Editing a minibinder against a halobacterial acetyltransferase

The starting design is a helical minibinder of 68 residues. It sits with its second and fourth helices against the target, a GNAT-family acetyltransferase from Halobacteria. All structures and changes in binding described here are computed, and none is measured.

Target, possibly one domain of the full protein: MTTIDYISETERFSDGIRELLVAADDEFVPRLSAREGTTQREGLADASSADTEDVGDAIESYHSQCLDQHLIACHDRGDIRGFMSFREGYRTSELEGYQPSNYISTVIVSPDYRRRGFARKMYKRILSDLPPGIECPYVTTRTWSTNHSHLSLLEELGFENVTNLPDDRGDGIDTVYYAIER

Starting design: SEAEALAASFDELERFRLAHNQPRFERIFARAVAEGKARPEEREKYFLIHLQLVRAGMPGQMQDVLGV

The predicted pose of the binder on its target:
Amino acid sequence: MTTIDYISETERFSDGIRELLVAADDEFVPRLSAREGTTQREGLADASSADTEDVGDAIESYHSQCLDQHLIACHDRGDIRGFMSFREGYRTSELEGYQPSNYISTVIVSPDYRRRGFARKMYKRILSDLPPGIECPYVTTRTWSTNHSHLSLLEELGFENVTNLPDDRGDGIDTVYYAIER
Amino acid sequence: SEAEALAASFDELERFRLAHNQPRFERIFARAVAEGKARPEEREKYFLIHLQLVRAGMPGQMQDVLGV
Repeated sequence: MTTIDYISETERFSDGIRELLVAADDEFVPRLSAREGTTQREGLADASSADTEDVGDAIESYHSQCLDQHLIACHDRGDIRGFMSFREGYRTSELEGYQPSNYISTVIVSPDYRRRGFARKMYKRILSDLPPGIECPYVTTRTWSTNHSHLSLLEELGFENVTNLPDDRGDGIDTVYYAIER
Repeated sequence: SEAEALAASFDELERFRLAHNQPRFERIFARAVAEGKARPEEREKYFLIHLQLVRAGMPGQMQDVLGV
């Protein structure tokens, strides 16, 4: 049975998270393997043209950063089917006024388990049921402006678009920041 | 030490937040050392910063502090 849980021992899912990152690599803008890490502020447009021939090695920095954050996992007895990594606090000018926050850096659902509401369930979990010592007044995230299904989910959940960075991920592709008060 | 004094001043919620973030600090510091971004003897320095971030409700900023 698939459950959605906050995971304190992230290493138990290290290999599964790597596999999910590799599988989703080219679905991100820029692709995950072209990024310096989960929360890269600059150079995203330049990264959009990067070659991805060696995804497994190139994903290492991103993978390590996910494991060093808080983790919500969609899993069944050690079989991870999706995850959400988030930071407890991320101060940046684009989110001024929405701090401190649980900042969501990555949301991935396995291609085999999509369209089953797992992303929504992970979002509901971070919004309503975290350990008291890590719950912040706000929940925040960002994505690219053409990530239409993810943007629709954020809006359905009540997130507000609070800052946009035009062409931050290449011509015509903005970085868009979203926030909600818990 | 300065870190011991600060930790001793934590209230119940701050202690709970520290406990939930302590394993993450240890992993982040160990990775920073392995990547040459910190030296093992600097642990006390970064642990003090970690405690200050915990008090501020921003322990996730530690990844930026250590560059990992």

Along helix 2, binder Phe16 and His20 rest on the target loop running from Pro131 to Ile134. Binder Arg17 forms a salt bridge with target Glu88, while binder Arg24, Arg27 and Arg31 gather around target Asp68. Just before helix 4, binder Met58 lies against target Gly89, Tyr90, Arg91 and Pro100. Within that helix, binder Gly60 bonds to the backbone of target Glu88, and binder Asp64 pairs with target Arg87. Each step edits the working design, meaning the best so far.

1. What does N21Y do in helix 2? Prediction: the variant scores below the starting design and is set aside. Binder Asn21 hydrogen-bonds to target His70 and Glu88, a role suited to a short amide that both donates and accepts. Tyrosine may be too long for that space, but the variant cannot be placed reliably, so its contacts are unknown.

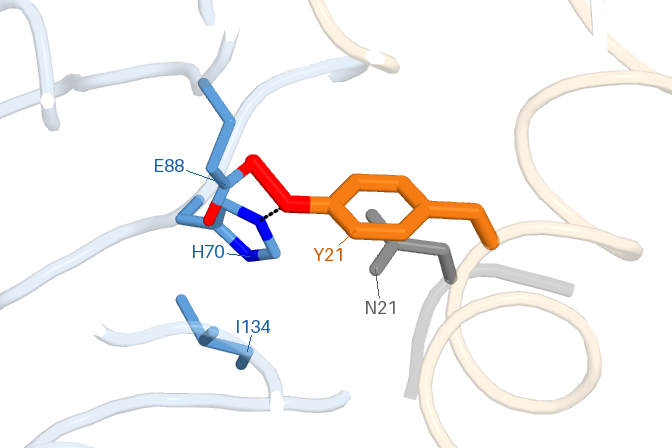
N21Y, with the old side chain in gray, the new one in orange, and target His70, Glu88 and Ile134 in blue. Here and below, any dashes link polar atoms that lie close in one sampled model; the description keeps to bonds found in a majority of the models.

2. How does I28S fare, further along the same helix? Prediction: binding is improved, and I28S enters the working design. Binder Ile28 presses a hydrocarbon side chain against charged target Asp68, whereas serine only grazes it. A small polar residue is plausibly an easier neighbor for a carboxylate. Binder Arg27 also trades its salt bridge with target Glu11 for a hydrogen bond to target Thr10.

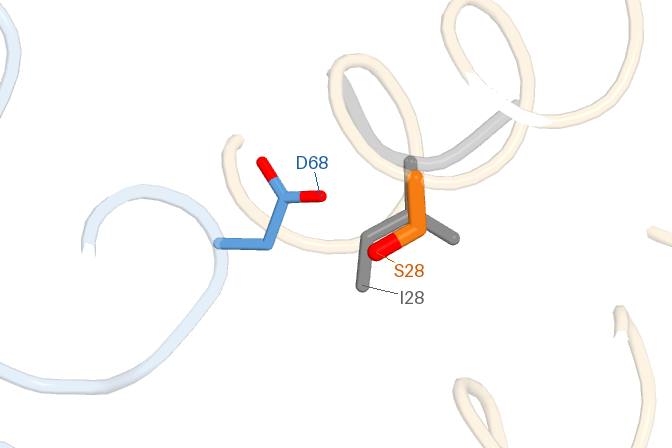
I28S beside target Asp68.

3. What comes of Q52M in helix 3? Prediction: the edit is expected to hurt greatly and is not kept. Neither glutamine nor methionine here makes lasting contact with the target. Elsewhere the variant actually gains contacts, including one between binder Met58 and target Gly89, so the interface does not explain the drop.

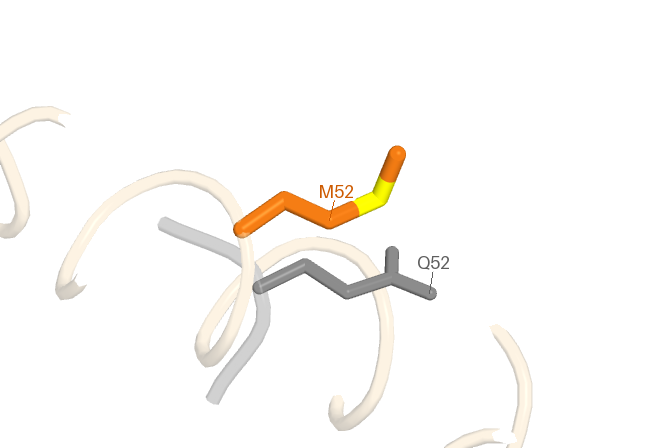
Q52M, with no target residue near enough to draw.

4. What happens with R31L + Q63W? Prediction: the pair scores far below the working design and is dropped. Binder Arg31 forms a salt bridge with target Asp68, and binder Gln63 hydrogen-bonds to the target's Gln69, Arg87 and Gln65 backbone. Hydrophobic replacements seem poorly suited to those partners, but the variant's placement is uncertain, and the loss cannot be assigned to either edit.

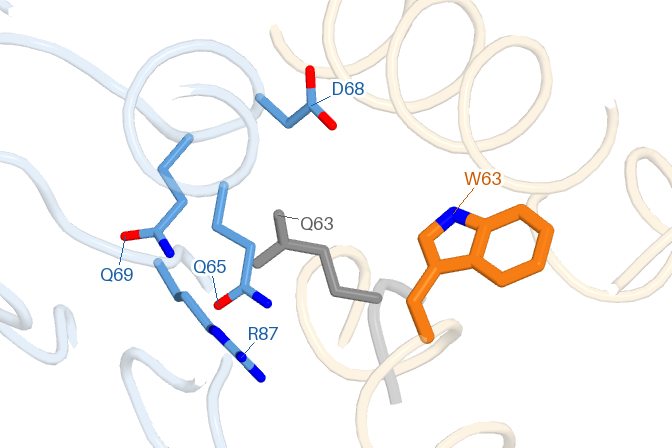
Q63W laid onto the earlier design's pose, near target Gln65, Asp68, Gln69 and Arg87.

5. Where does H20Q + H50F land? Prediction: binding is essentially unchanged, and the working design stays as it is. Binder His20 touches target Pro131 and Ile134, while glutamine retains only Ile134. Binder position 50, in helix 3, has no regular target partner before or after. Closer engagement of binder Arg17 with target Glu88 may compensate, or the edits may offset each other.

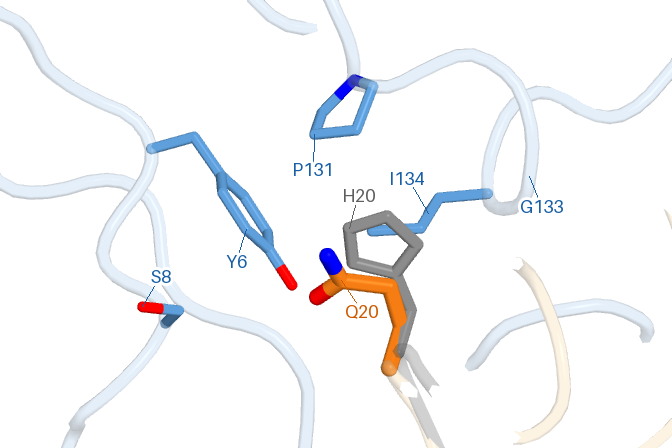
H20Q among target Tyr6, Ser8, Pro131, Gly133 and Ile134.

6. What is the effect of E35N + Q63R? Prediction: binding is sharply reduced, and both edits are left behind. Binder Glu35 has no steady partner on the target, which puts suspicion on the loss of binder Gln63 and its hydrogen bonds. Arginine there could also be repelled by target Arg87. This remains an inference, since the edits come together and the variant has no dependable pose.

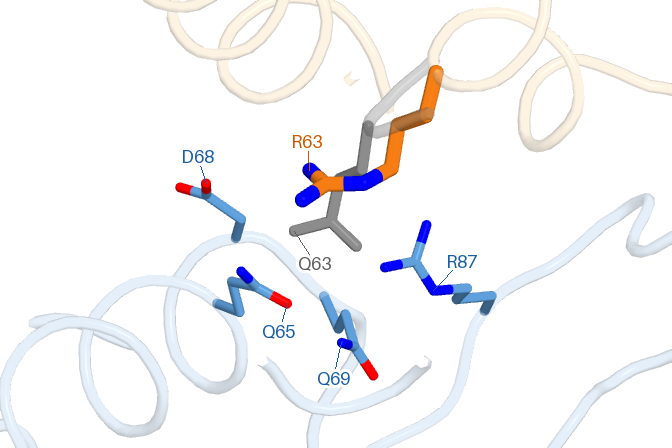
Q63R near target Gln65, Asp68, Gln69 and Arg87.

7. How does the design respond to A7L in helix 1? Prediction: it scores level with the working design, so alanine stays. Neither side chain engages the target. Binder Arg17 gains a salt bridge to target Glu88 and binder Arg27 loses its bond to target Thr10, with no evident net effect.

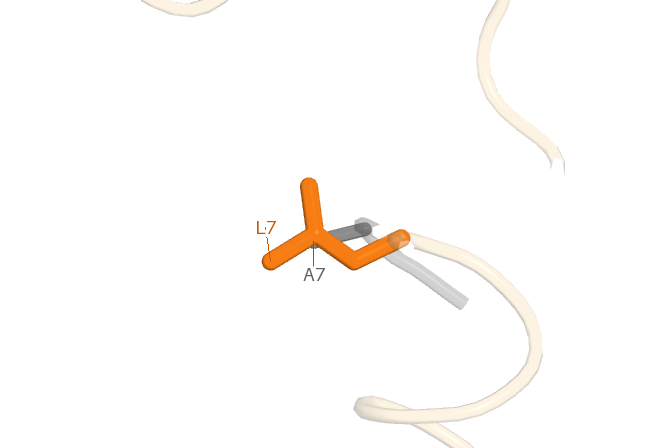
A7L, with no target residue within drawing range.

8. What does A34S do in helix 2? Prediction: binding is about the same, and the edit is not carried forward. Serine adds a hydroxyl group but, like alanine, finds no lasting partner on the target, which probably explains why it matters so little.

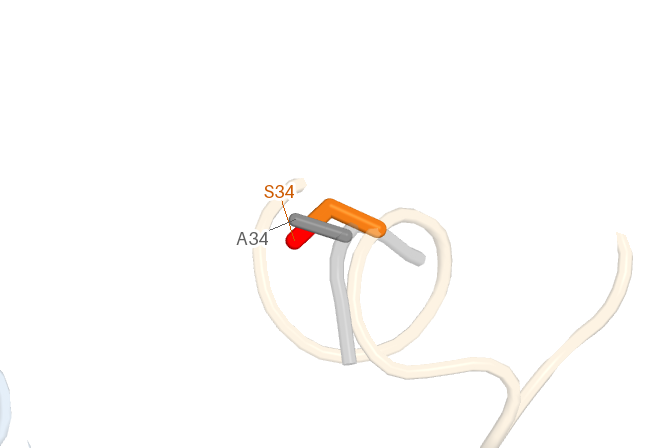
A34S, with no target residue close enough to show.

9. How does F16R + Q52M fare? Prediction: this variant is expected to bind more tightly and becomes the working design. Binder Phe16 only brushes target Gly133, and arginine only brushes target Pro132. Binder position 52 still has no steady contact. Nearby, however, binder Arg17 gains a salt bridge to target Glu88, and binder His20 a hydrogen bond to the backbone of target Pro132. Because Q52M alone scores poorly in step 3, F16R appears responsible, either by itself or in concert with the methionine.

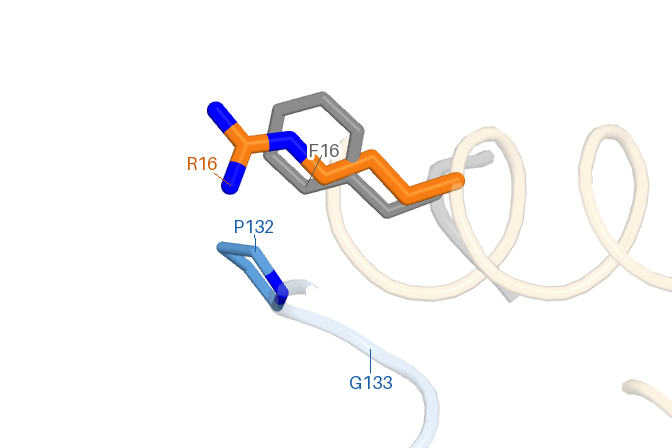
F16R beside target Pro132 and Gly133.

10. What comes of Q63E in helix 4? Prediction: it scores far below the working design and is discarded. Binder Gln63 hydrogen-bonds to the target's Gln69 and Gln65 backbone. Glutamate has nearly the same shape but cannot donate a hydrogen bond, and it would bring negative charge near target Asp68. Its placement is unresolved, yet together with steps 4 and 6 the result suggests that this site prefers a neutral amide.

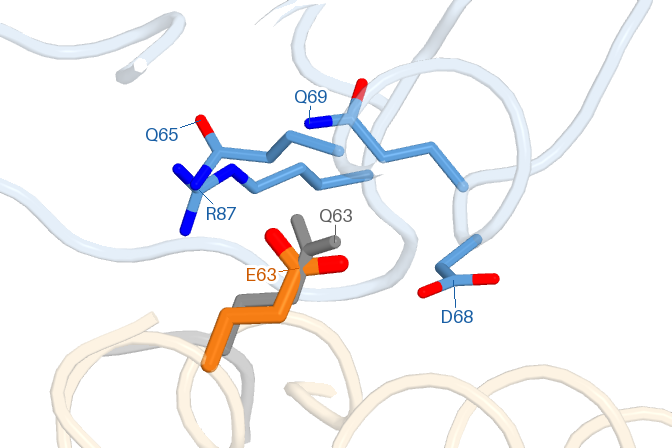
Q63E laid onto the earlier design's pose, near target Gln65, Asp68, Gln69 and Arg87.

11. What happens with H50F by itself? Prediction: binding is greatly improved, and the edit joins the working design. Neither histidine nor phenylalanine here holds a contact with the target. Instead, binder Leu13 and Arg16 settle against target Pro132, and binder Arg17 against target Gly133, while some other contacts fade. Phenylalanine may alter the binder's internal packing and so adjust how helix 2 meets this loop. The neutral result in step 5 could reflect the accompanying H20Q or the absence of F16R + Q52M.

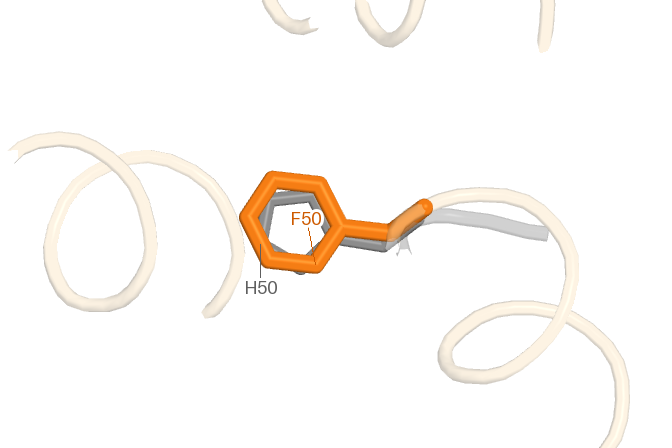
H50F, with no target residue near enough to draw.

12. Where does L13F land? Prediction: the variant is expected to bind much more weakly, so leucine stays. Binder Leu13 fits against target Pro132, whereas phenylalanine only skims that residue and target Gly133. Binder Arg16 loses its hold on the proline too. The larger, stiffer side chain apparently fits this loop less well, although both are hydrophobic.

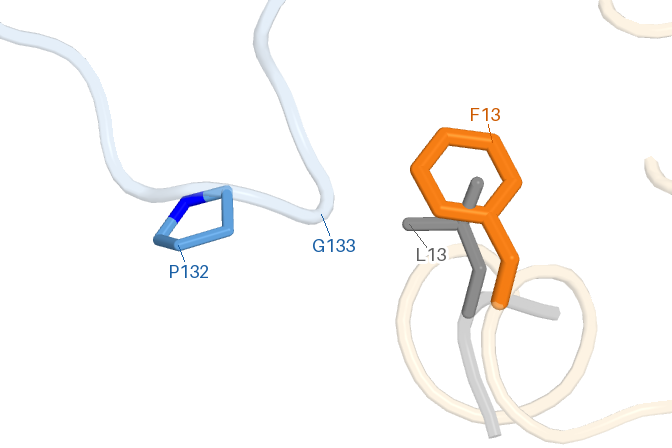
L13F beside target Pro132 and Gly133.

13. What is the effect of H20R? Prediction: binding is strongly reduced, and the edit is dropped. Binder His20 bonds to the backbone of target Pro132 and nestles against target Gly133 and Ile134. The arginine variant yields no trustworthy pose. Since glutamine seems tolerated in step 5, arginine's length or charge is a likelier problem than the loss of the ring.

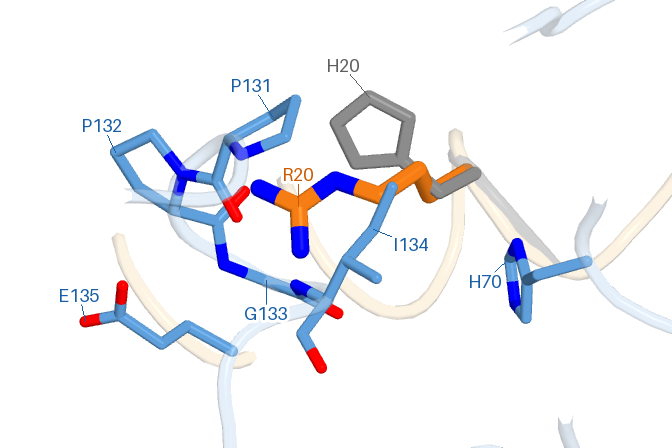
H20R laid onto the earlier design's pose, near target His70 and Pro131 through Glu135.

14. What does P59T do at the start of helix 4? Prediction: it scores far below the working design and is not kept. Binder Pro59 rests against target Glu88, and threonine makes a hydrogen bond to that residue instead. Meanwhile, binder Leu13 loses its packing with target Pro132, and binder His20 its bond to that proline's backbone. A new local bond may not repay a shift across the wider interface.

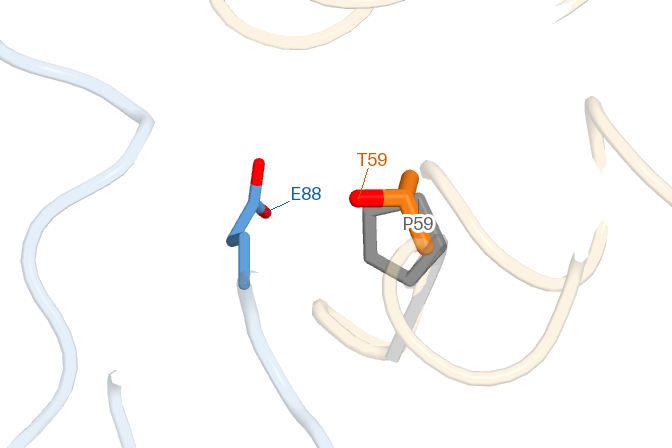
P59T beside target Glu88.

15. How does the design respond to R24A + R31K? Prediction: the pair is expected to hurt and is set aside. Binder Arg24 lies along target Asp68, Gln69 and His70, hydrogen-bonding to that histidine and to the target backbone at Ser8 and Gln69. Alanine keeps only the contact with Asp68. Binder Lys31 preserves the salt bridge to target Asp68 and bonds to target Ser64, so R24A looks the likelier cause, though it is not isolated here.

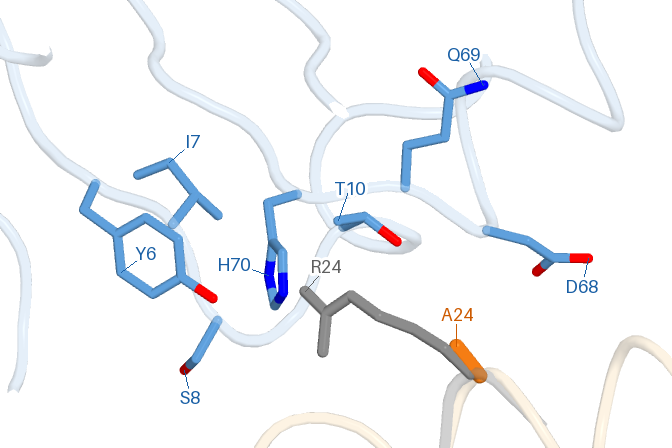
R24A among target residues including Ser8, Asp68, Gln69 and His70.

16. What comes of P59V? Prediction: binding is greatly reduced, and proline stays. Valine forms a backbone hydrogen bond with target Glu88 in place of proline's packing, but binder His20 again loses its bond to target Pro132, and binder Met58 slips off target Tyr90. Polar threonine and nonpolar valine fare alike, suggesting that proline's rigid ring helps position helix 4.

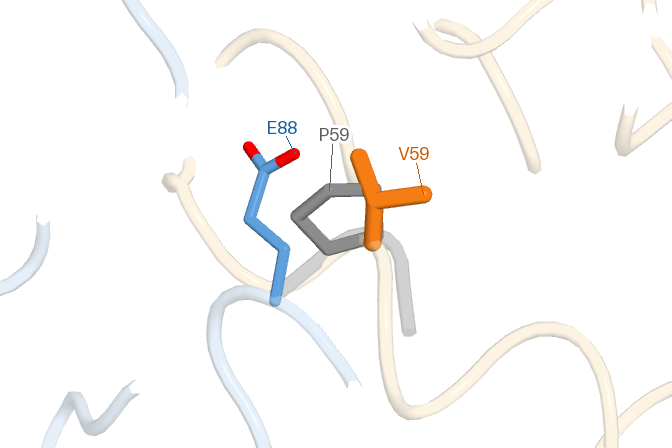
P59V beside target Glu88.

17. How does R24S fare? Prediction: it scores below the working design and is not adopted. Serine bonds to the backbone of target Asp68 but gives up arginine's contacts with target Ser8, Gln69 and His70. As with alanine in step 15, a short side chain seems unable to span these separate stretches of the target.

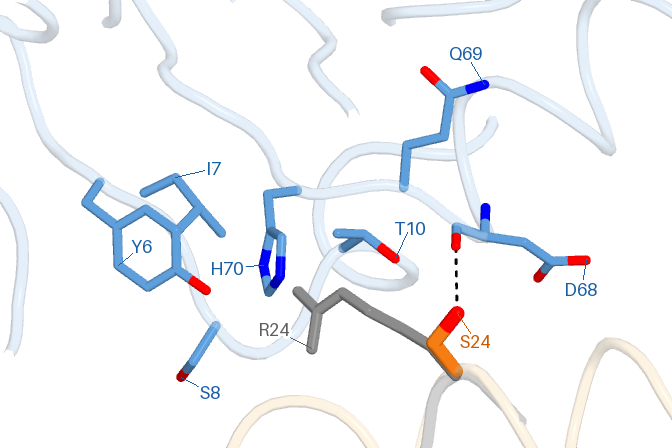
R24S among target residues including Ser8, Asp68, Gln69 and His70.

The best design overall comes from step 11 and carries F16R + I28S + H50F + Q52M. It is predicted to bind much more tightly than the starting design, and its interface is modelled with confidence.

Final design: SEAEALAASFDELERRRLAHNQPRFERSFARAVAEGKARPEEREKYFLIFLMLVRAGMPGQMQDVLGV

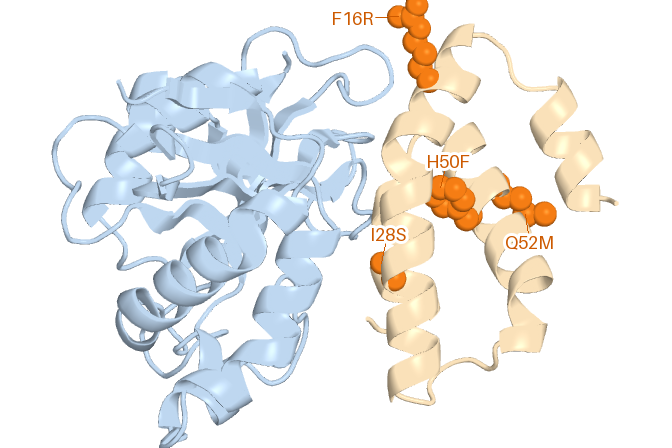
The whole final complex, with the target in pale blue, the binder in pale orange, and side chains that differ from the start as orange spheres.

What does this target want from a binder? Around target Asp68, the predictions favor positive charge at binder positions 27 and 31, a far-reaching arginine at 24, and a small polar residue at 28, where serine hydrogen-bonds to that aspartate in the final design. Near target His70 and Glu88, they favor a compact amide at binder position 21, with binder Arg17 pairing with the glutamate. The loop around target Pro132 is best met by binder Leu13, Arg16 and His20, apparently helped indirectly by binder Phe50.

In helix 4, the predictions favor rigid Pro59 and neutral Gln63. Their binder neighbors Met58, Gly60, Gln61 and Asp64 also carry the interface, though no edit tests them. The changes they disfavor are added bulk at binder positions 13, 20 and 21, shortening at 24, loss of proline at 59, and charge or probably bulk at 63. Positions 50 and 52 deserve care as well, since both can shift predicted binding greatly without a steady contact of their own.